Designing a nanobody against TnpV

The target is TnpV, a bacterial protein, and the sequence used here may be one domain of it.

Target sequence: MKLTYTNVNGYLIPNLTYKSGEQMEQLGKYGFLRRDYLKNHRNSTYQVMLLQDTIGKHLLEVDKAAREREEVILKQLEEKEPLPDKEKDQMAWVRAANQHRAITEEIILKELICV

Starting nanobody: EVQLLESGGGLVQPGGSLRLSCAASGRILLIIRMAWFRQAPGKERELVSEIRILRGINYADSVKGRFTISRDNSKNTLYLQMNSLKPEDTAVYYCNAFLAAGGILGDYWGQGTLVTVSS

The predicted pose of the binder on its target:
């Protein structure tokens, strides 16, 4: 495994290995939220994962688990509290949908991301 | 193994007051909704009041101005302050919660606490 660096705006940024770089390109929002959490609140763990080239795999696994979890939670919320008719009252639909997504994100953050 | 335990029921005279409590225990991740329901003999269970995480507080018309729902998030405890009680408020009062625990969203119910308003 080889560390190389790219100059970005006057800073030397370490290039991830080919495998980790490809995995990082696949991340959605939860993968980046997990990275930010590790970087800001578990920094020693984050640095070890960088050195061992395991960060890409970890973030991808968390991102996929979080997206699968999101689908389940949103379905459960909709079953408990069906969204109103979008064509009849679009603003009520938007408010309810946003509330469901906010609740879902809070659960995922507490369960999978900020741990 | 989420559990809801009601307390504070009893016998009270018309015009009196009671305060109900519902303690939620277990490994709770997020409480989405807590509510009080009541069921009088021979009647269907009805919603009295609820607190929702993003949608606020609602009351049944029959209790507006007399009952106040509140929640202590540090203790995961729901309260119902019942003032100006009337004989028609006589019922078993149930605590209900919709919450996330152990990766599962679910509804939970307490065993109920009896409130009797004797005229």

The site is mostly helical. It combines the target's hydrophobic Ile73, Leu77, Ile103 and Ile107 with polar and charged residues, including Arg69, Gln76, Lys80, Gln99, Glu106, Lys110, Glu111 and, in a loop, Glu81.

All structures and binding changes here come from computer prediction, not laboratory measurement. Numbering runs sequentially along each chain, without an antibody scheme. Every mutation is in the nanobody, and each mutant is compared with the parent sequence, meaning the best design so far.

1. Problem: Isoleucine 104, in CDR3, grazes target Arg69. Is mutating it to serine likely to gain or lose affinity? Solution: It is likely to gain, and this becomes the parent sequence. Ser104 also just brushes Arg69, so the contacts do not explain the improvement.

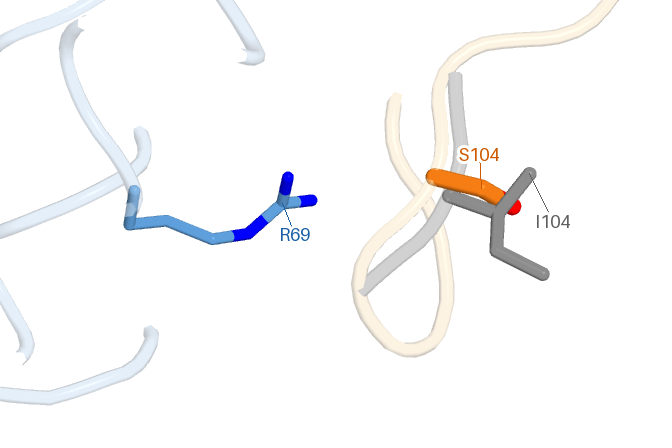
Isoleucine 104 to serine near target Arg69, with the old side chain gray, the new one orange and target residues blue. The close-ups each come from a single predicted structure, whose polar contacts are dashed; only those that persist from model to model count as bonds in the text.

2. Problem: The mutations are leucine 29 to isoleucine and leucine 30 to phenylalanine in CDR1, plus alanine 100 to valine and aspartate 107 to methionine in CDR3. Leu29 meets target Lys110 and Glu111, Leu30 target Glu106 and Ile107, and Ala100 target Ile107. Asp107 forms a salt bridge with target Lys80. Does binding go up, down or stay flat? Solution: Predicted binding goes far down. The first three positions still pack, but Met107 finds no steady partner and position 29 loses a backbone hydrogen bond to Lys110. Either loss may contribute.

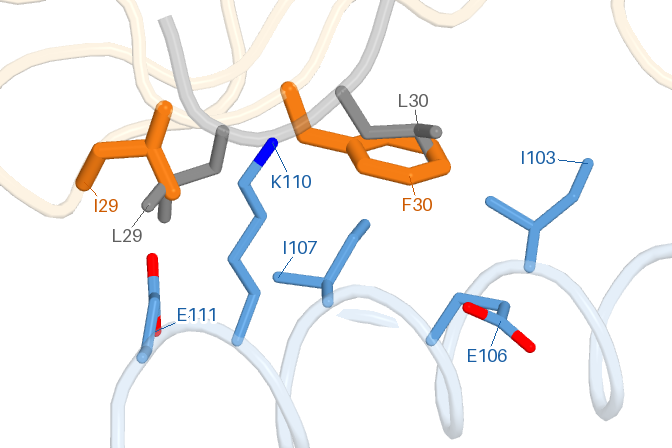
Leucine 29 to isoleucine and leucine 30 to phenylalanine, with target Glu106, Ile107, Lys110 and Glu111.

3. Problem: Leucine 29 goes to valine, leucine 30 to isoleucine, glycine 103 to leucine and leucine 105 to isoleucine. In CDR3, the Gly103 backbone hydrogen-bonds to target Arg69, and Leu105 rests on target Gln76 and Leu77. Is this a gain-of-binding mutant? Solution: No, it is predicted to lose binding. Leu103 reaches target Arg69, Glu111 and Leu112, and Ile105 keeps its partners. However, positions 29 and 103 lose their backbone hydrogen bonds, which the added packing may not repay.

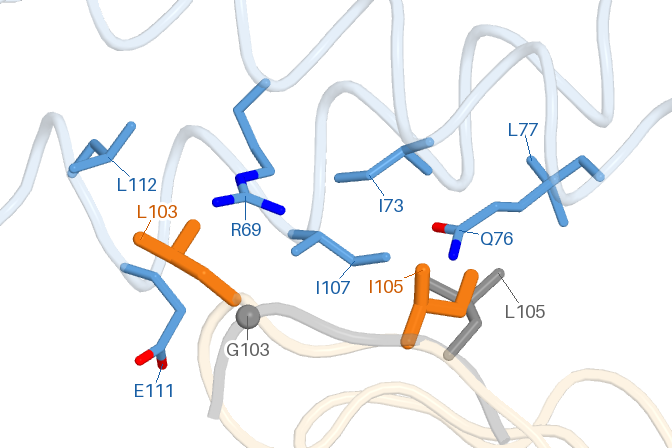
Glycine 103 to leucine and leucine 105 to isoleucine, with target Arg69, Gln76, Leu77, Glu111 and Leu112.

4. Problem: Take leucine 30 to isoleucine, beside target Glu106 and Ile107, and leucine 105 to valine, beside target Gln76 and Leu77. Is affinity likely to rise or fall? Solution: It is likely to fall sharply. No reliable complex emerges, so there are no contacts to interpret.

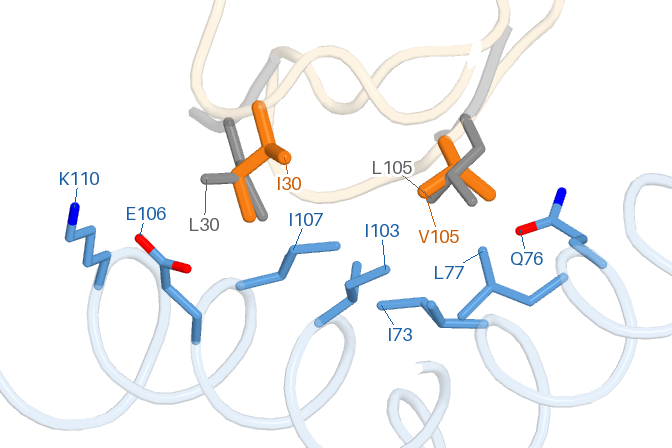
Leucine 30 to isoleucine and leucine 105 to valine, with target Gln76, Leu77, Glu106 and Ile107.

5. Problem: Leucine 29 to isoleucine and leucine 30 to phenylalanine return, with arginine 55 to leucine and aspartate 107 to tyrosine. Arg55, in CDR2, lies against target Gln99, while Asp107 pairs with target Lys80. Up, down or flat? Solution: Down, in the prediction. Leu55 stays on Gln99, and Tyr107 packs on Lys80 and hydrogen-bonds to its backbone. The charge pair is gone, as in mutant 2, but the shared CDR1 mutations could equally be responsible.

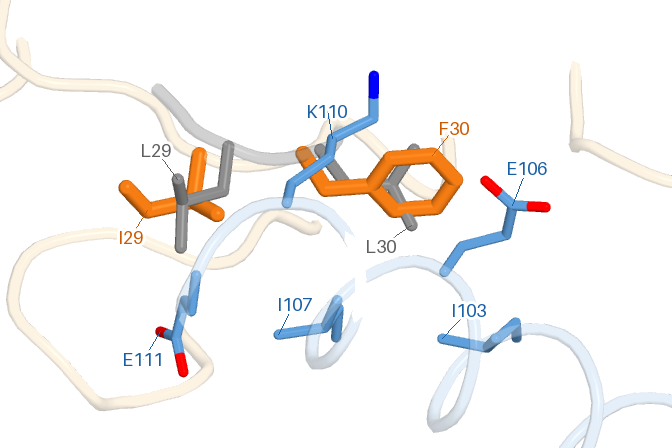
Leucine 29 to isoleucine and leucine 30 to phenylalanine, with target Ile103, Glu106, Ile107, Lys110 and Glu111.

6. Problem: Leucine 105 sits on target Gln76 and Leu77. Should leucine 105 to valine, alone, count as a gain of binding? Solution: No, a large loss is predicted. Val105 leaves both partners for target Ile73. In this parent sequence, the shorter side chain seems to settle in a less useful place.

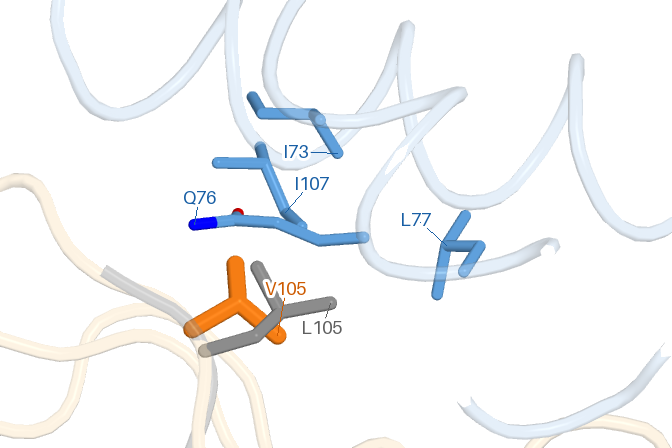
Leucine 105 to valine, with target Ile73, Gln76, Leu77 and Ile107.

7. Problem: In CDR2, isoleucine 53 goes to tyrosine and leucine 54 to asparagine. In CDR3, phenylalanine 98 goes to valine and alanine 100 to tyrosine. Ile53 touches target Ile103, Leu54 target Gln99, Phe98 target Leu77 and Lys80, and Ala100 target Ile107. Is affinity likely to be gained or lost? Solution: A gain is likely, and all four mutations enter the parent sequence. Tyr53 keeps Ile103 and hydrogen-bonds to target Glu106. Tyr100 packs on target Ile73, Ile107 and Glu111, and hydrogen-bonds to target Arg69 and Glu111. Asn54 and Val98 make only light contact, while nanobody Arg33 gains a salt bridge with target Glu81. Tyrosine plausibly suits this mixed surface, offering a ring for hydrophobic residues and a hydroxyl for charged ones, though no mutation is isolated here.

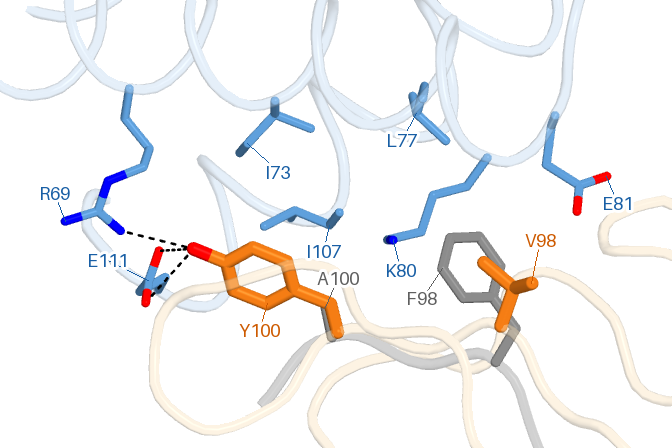
Alanine 100 to tyrosine and phenylalanine 98 to valine, with target Arg69, Ile73, Lys80, Ile107 and Glu111.

8. Problem: The mutations are arginine 52 to histidine, tyrosine 53 to leucine, leucine 105 to tyrosine and glycine 106 to aspartate. Arg52 pairs with target Glu81, and Tyr53 holds target Ile103 and Glu106. Leu105 covers target Gln76, Leu77 and Lys80, which Gly106 skims. Which way does binding move? Solution: Predicted binding drops steeply, with no trustworthy placement of the nanobody. Removing a charge and a hydroxyl while crowding CDR3 offers several possible causes.

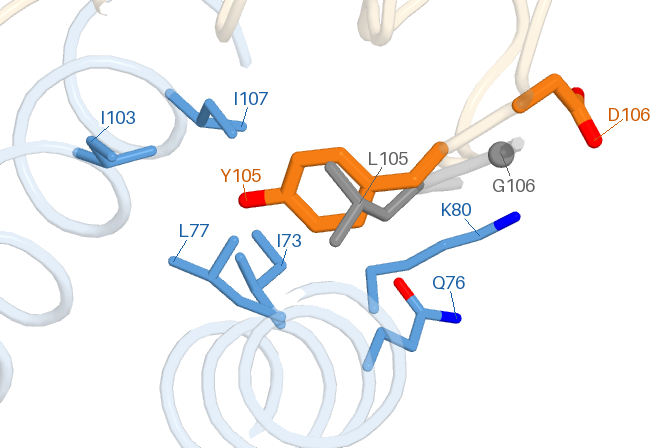
Leucine 105 to tyrosine and glycine 106 to aspartate, with target Gln76, Leu77 and Lys80.

9. Problem: Valine 98, lightly touching target Lys80 and Glu81, goes to tyrosine. Tyrosine 100, spanning target Arg69, Ile73, Ile107 and Glu111, goes to glycine. Does this mutant gain binding? Solution: No, the prediction is a loss. Tyr98 packs on Lys80, but Gly100 only grazes Ile107, and nanobody Arg33 loses its salt bridge. A ring at 98 apparently cannot replace the one at 100.

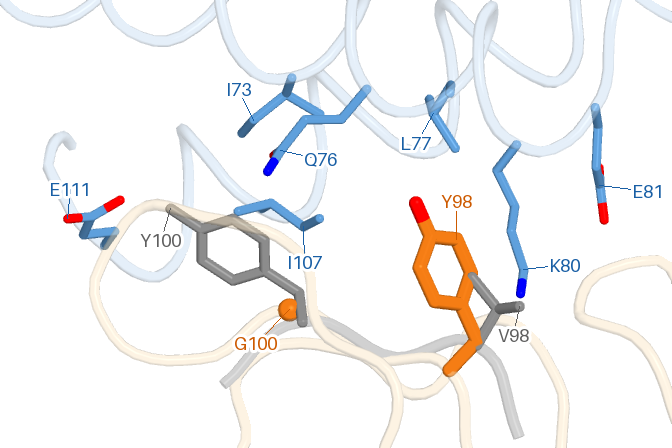
Valine 98 to tyrosine and tyrosine 100 to glycine, with target Ile73, Lys80, Glu81, Ile107 and Glu111.

10. Problem: Tyrosine 53, on target Ile103 and Glu106, goes to arginine. Leucine 105, on target Gln76, Leu77 and Lys80, goes to lysine. More affinity or less? Solution: Much less is expected, and the model cannot settle on a complex. Both mutations bring charge to hydrophobic contacts, and Lys105 might also repel Lys80.

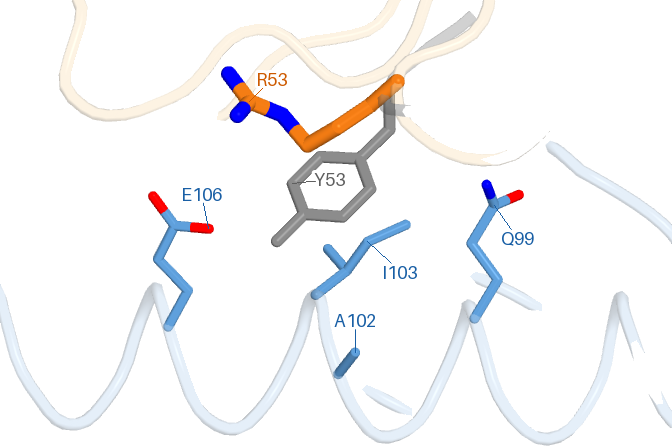
Tyrosine 53 to arginine, laid onto the parent sequence's pose, with target Gln99, Ala102, Ile103 and Glu106.

11. Problem: Leucine 29, packed against target Ile107, Lys110 and Glu111, goes to glutamine. Asparagine 54, just reaching target Gln99, goes to arginine. Up, down or flat? Solution: Modelled binding is down. Arg54 forms a salt bridge with target Glu106, but Gln29 hardly engages, and nanobody Tyr100 and Leu105 each give up some contact. The lost packing probably outweighs the new charge pair.

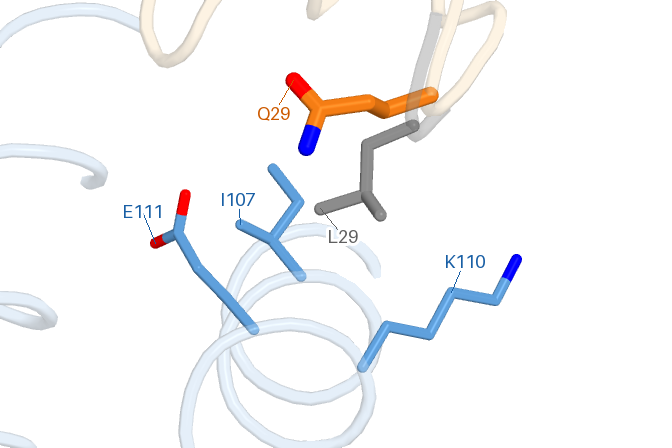
Leucine 29 to glutamine, with target Ile107, Lys110 and Glu111.

12. Problem: Leucine 30 leans on target Glu106 and Ile107. Is leucine 30 to methionine a gain-of-binding mutation? Solution: No, predicted binding is about neutral, and the parent sequence stays. Met30 keeps both partners and adds target Ile103, while nanobody Leu29 slips off Ile107. The flexible hydrophobic side chain seems to make an even trade.

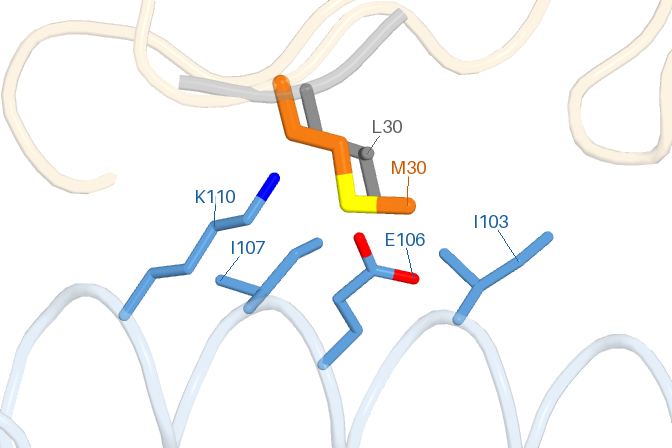
Leucine 30 to methionine, with target Ile103, Glu106, Ile107 and Lys110.

13. Problem: Tyrosine 100, hydrogen-bonded to target Arg69 and Glu111, goes to serine. Glycine 103, in faint contact with the same pair, goes to proline. Is affinity likely to rise or fall? Solution: A steep fall is likely. Ser100 retains only target Ile107, although the backbones of Pro103 and nanobody Gly102 bond to Arg69. Serine's hydroxyl presumably lacks tyrosine's reach, and proline may also constrain the loop.

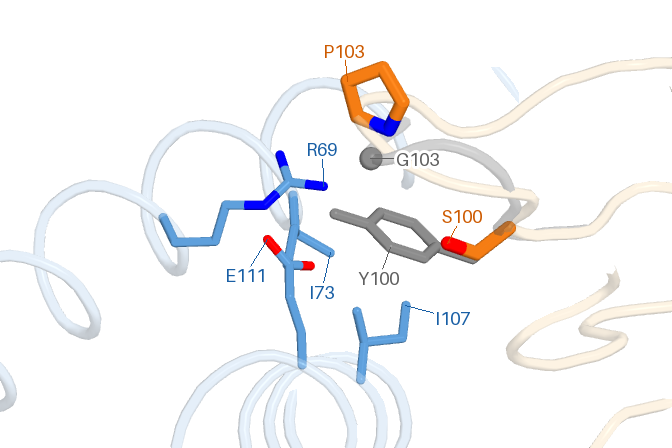
Tyrosine 100 to serine and glycine 103 to proline, with target Arg69, Ile73, Ile107 and Glu111.

14. Problem: Leucine 105 packs on target Gln76, Leu77 and Lys80, with a backbone hydrogen bond to Gln76. Where does binding go after leucine 105 to serine? Solution: Far down, by prediction. Ser105 loses Leu77 and the hydrogen bond, and only brushes the other two residues. This single mutation suggests that the position needs hydrophobic bulk.

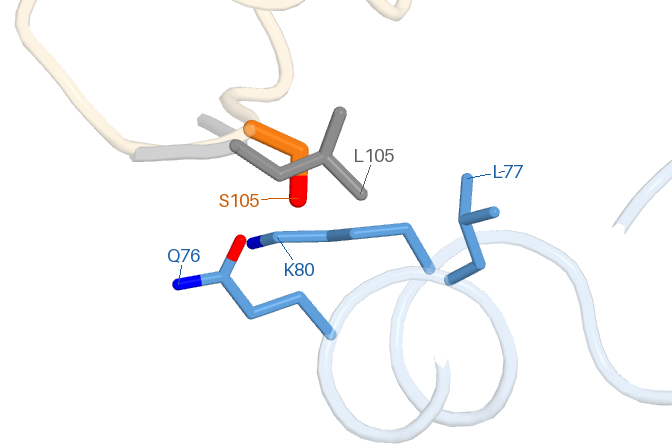
Leucine 105 to serine, with target Gln76, Leu77 and Lys80.

15. Problem: Leucine 30 goes to arginine, valine 98 to leucine, glycine 103 to serine and serine 104 to glycine. Leu30 packs on target Glu106 and Ile107, while the others lightly touch the site, including target Lys80, Arg69 and Gln76, respectively. Does the mutant gain binding? Solution: No, a large loss is predicted, without a dependable bound structure. A charge against Ile107 is one possible cause, but the four mutations cannot be separated.

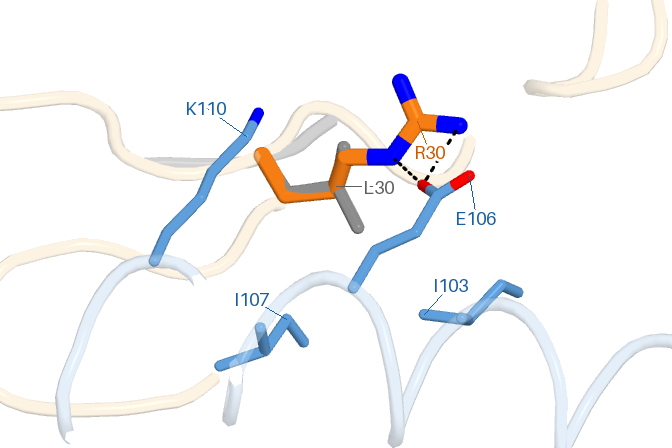
Leucine 30 to arginine, with target Ile103, Glu106, Ile107 and Lys110.

16. Problem: Arginine 55, now without a steady target partner, goes to glycine. Leucine 105, on target Gln76, Leu77 and Lys80, goes to valine. Is affinity likely to be gained or lost? Solution: It is likely to be gained, and both mutations join the parent sequence. Val105 keeps that packing and the backbone hydrogen bond, Gly55 stays clear, and nanobody Ile32 gains Leu77. The contrast with mutant 6 suggests that valine's fit depends on the surrounding loops, whether through Gly55 or the mutations from mutant 7.

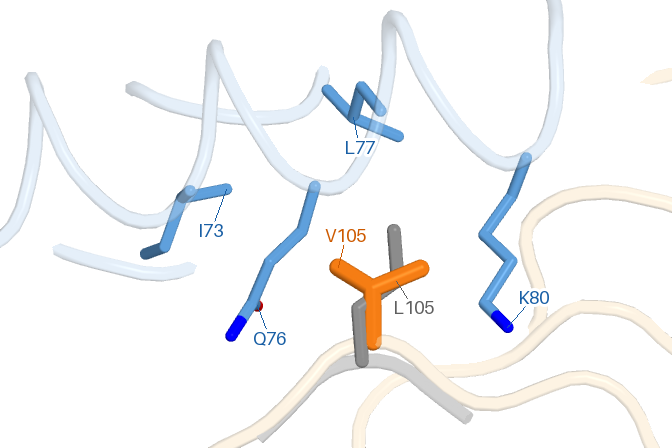
Leucine 105 to valine, with target Ile73, Gln76, Leu77 and Lys80.

17. Problem: Isoleucine 32, in CDR1, bridges target Leu77 and Ile103. Up, down or flat after isoleucine 32 to leucine? Solution: The prediction is down. Leu32 keeps only Ile103, and nanobody Arg33 and Val98 stop packing on target Glu81. These side chains are isomers, so the position of the branch probably matters.

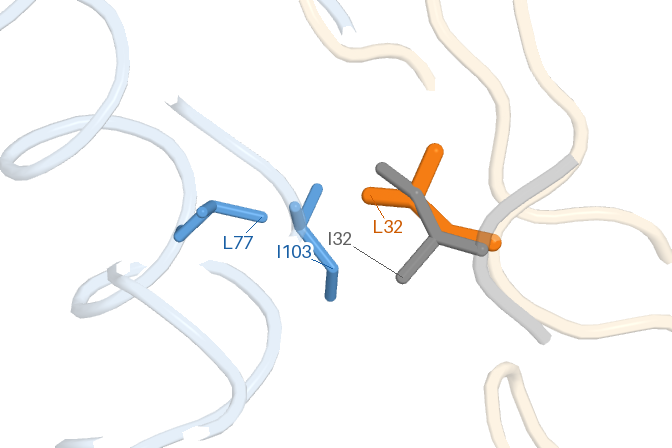
Isoleucine 32 to leucine, with target Leu77 and Ile103.

The best design is mutant 16, which carries Tyr53, Asn54, Gly55, Val98, Tyr100, Ser104 and Val105. It is predicted to bind far better than the starting nanobody, with a confidently modelled interface.

Final sequence: EVQLLESGGGLVQPGGSLRLSCAASGRILLIIRMAWFRQAPGKERELVSEIRYNGGINYADSVKGRFTISRDNSKNTLYLQMNSLKPEDTAVYYCNAVLYAGGSVGDYWGQGTLVTVSS

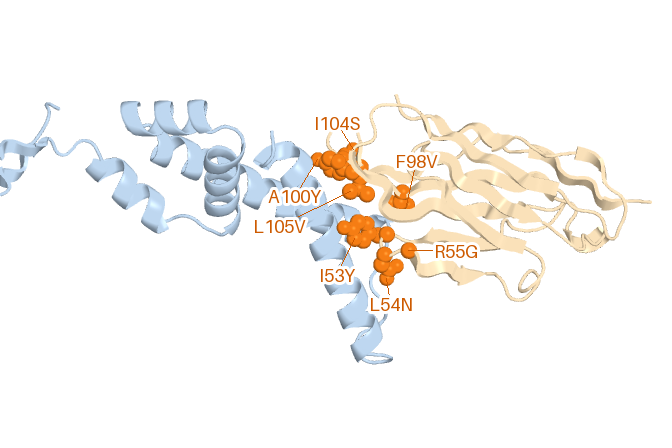
The final complex, with the target pale blue, the nanobody pale orange and side chains that differ from the start as orange spheres.

The predictions favor a binder that covers this target's hydrophobic residues and hydrogen-bonds to the charges beside them. In the nanobody, that means tyrosine at 100, spanning target Arg69, Ile73, Ile107 and Glu111, and tyrosine at 53, against target Ile103 and Glu106. Isoleucine suits 32, between target Leu77 and Ile103. Leucine suits 29 and 30, around target Ile107, with methionine tolerated at 30. Position 105 needs an aliphatic side chain on target Gln76, Leu77 and Lys80, with valine favored only in the final context. Arg33 complements target Glu81, and Asp107 stays against target Lys80.

The predictions discourage serine at 105 and leucine at 32. On the weaker evidence of combined mutations, they also discourage shrinking Tyr100, replacing Asp107, and putting polar or charged side chains at 29 or 30, or positive charge at 53 or 105.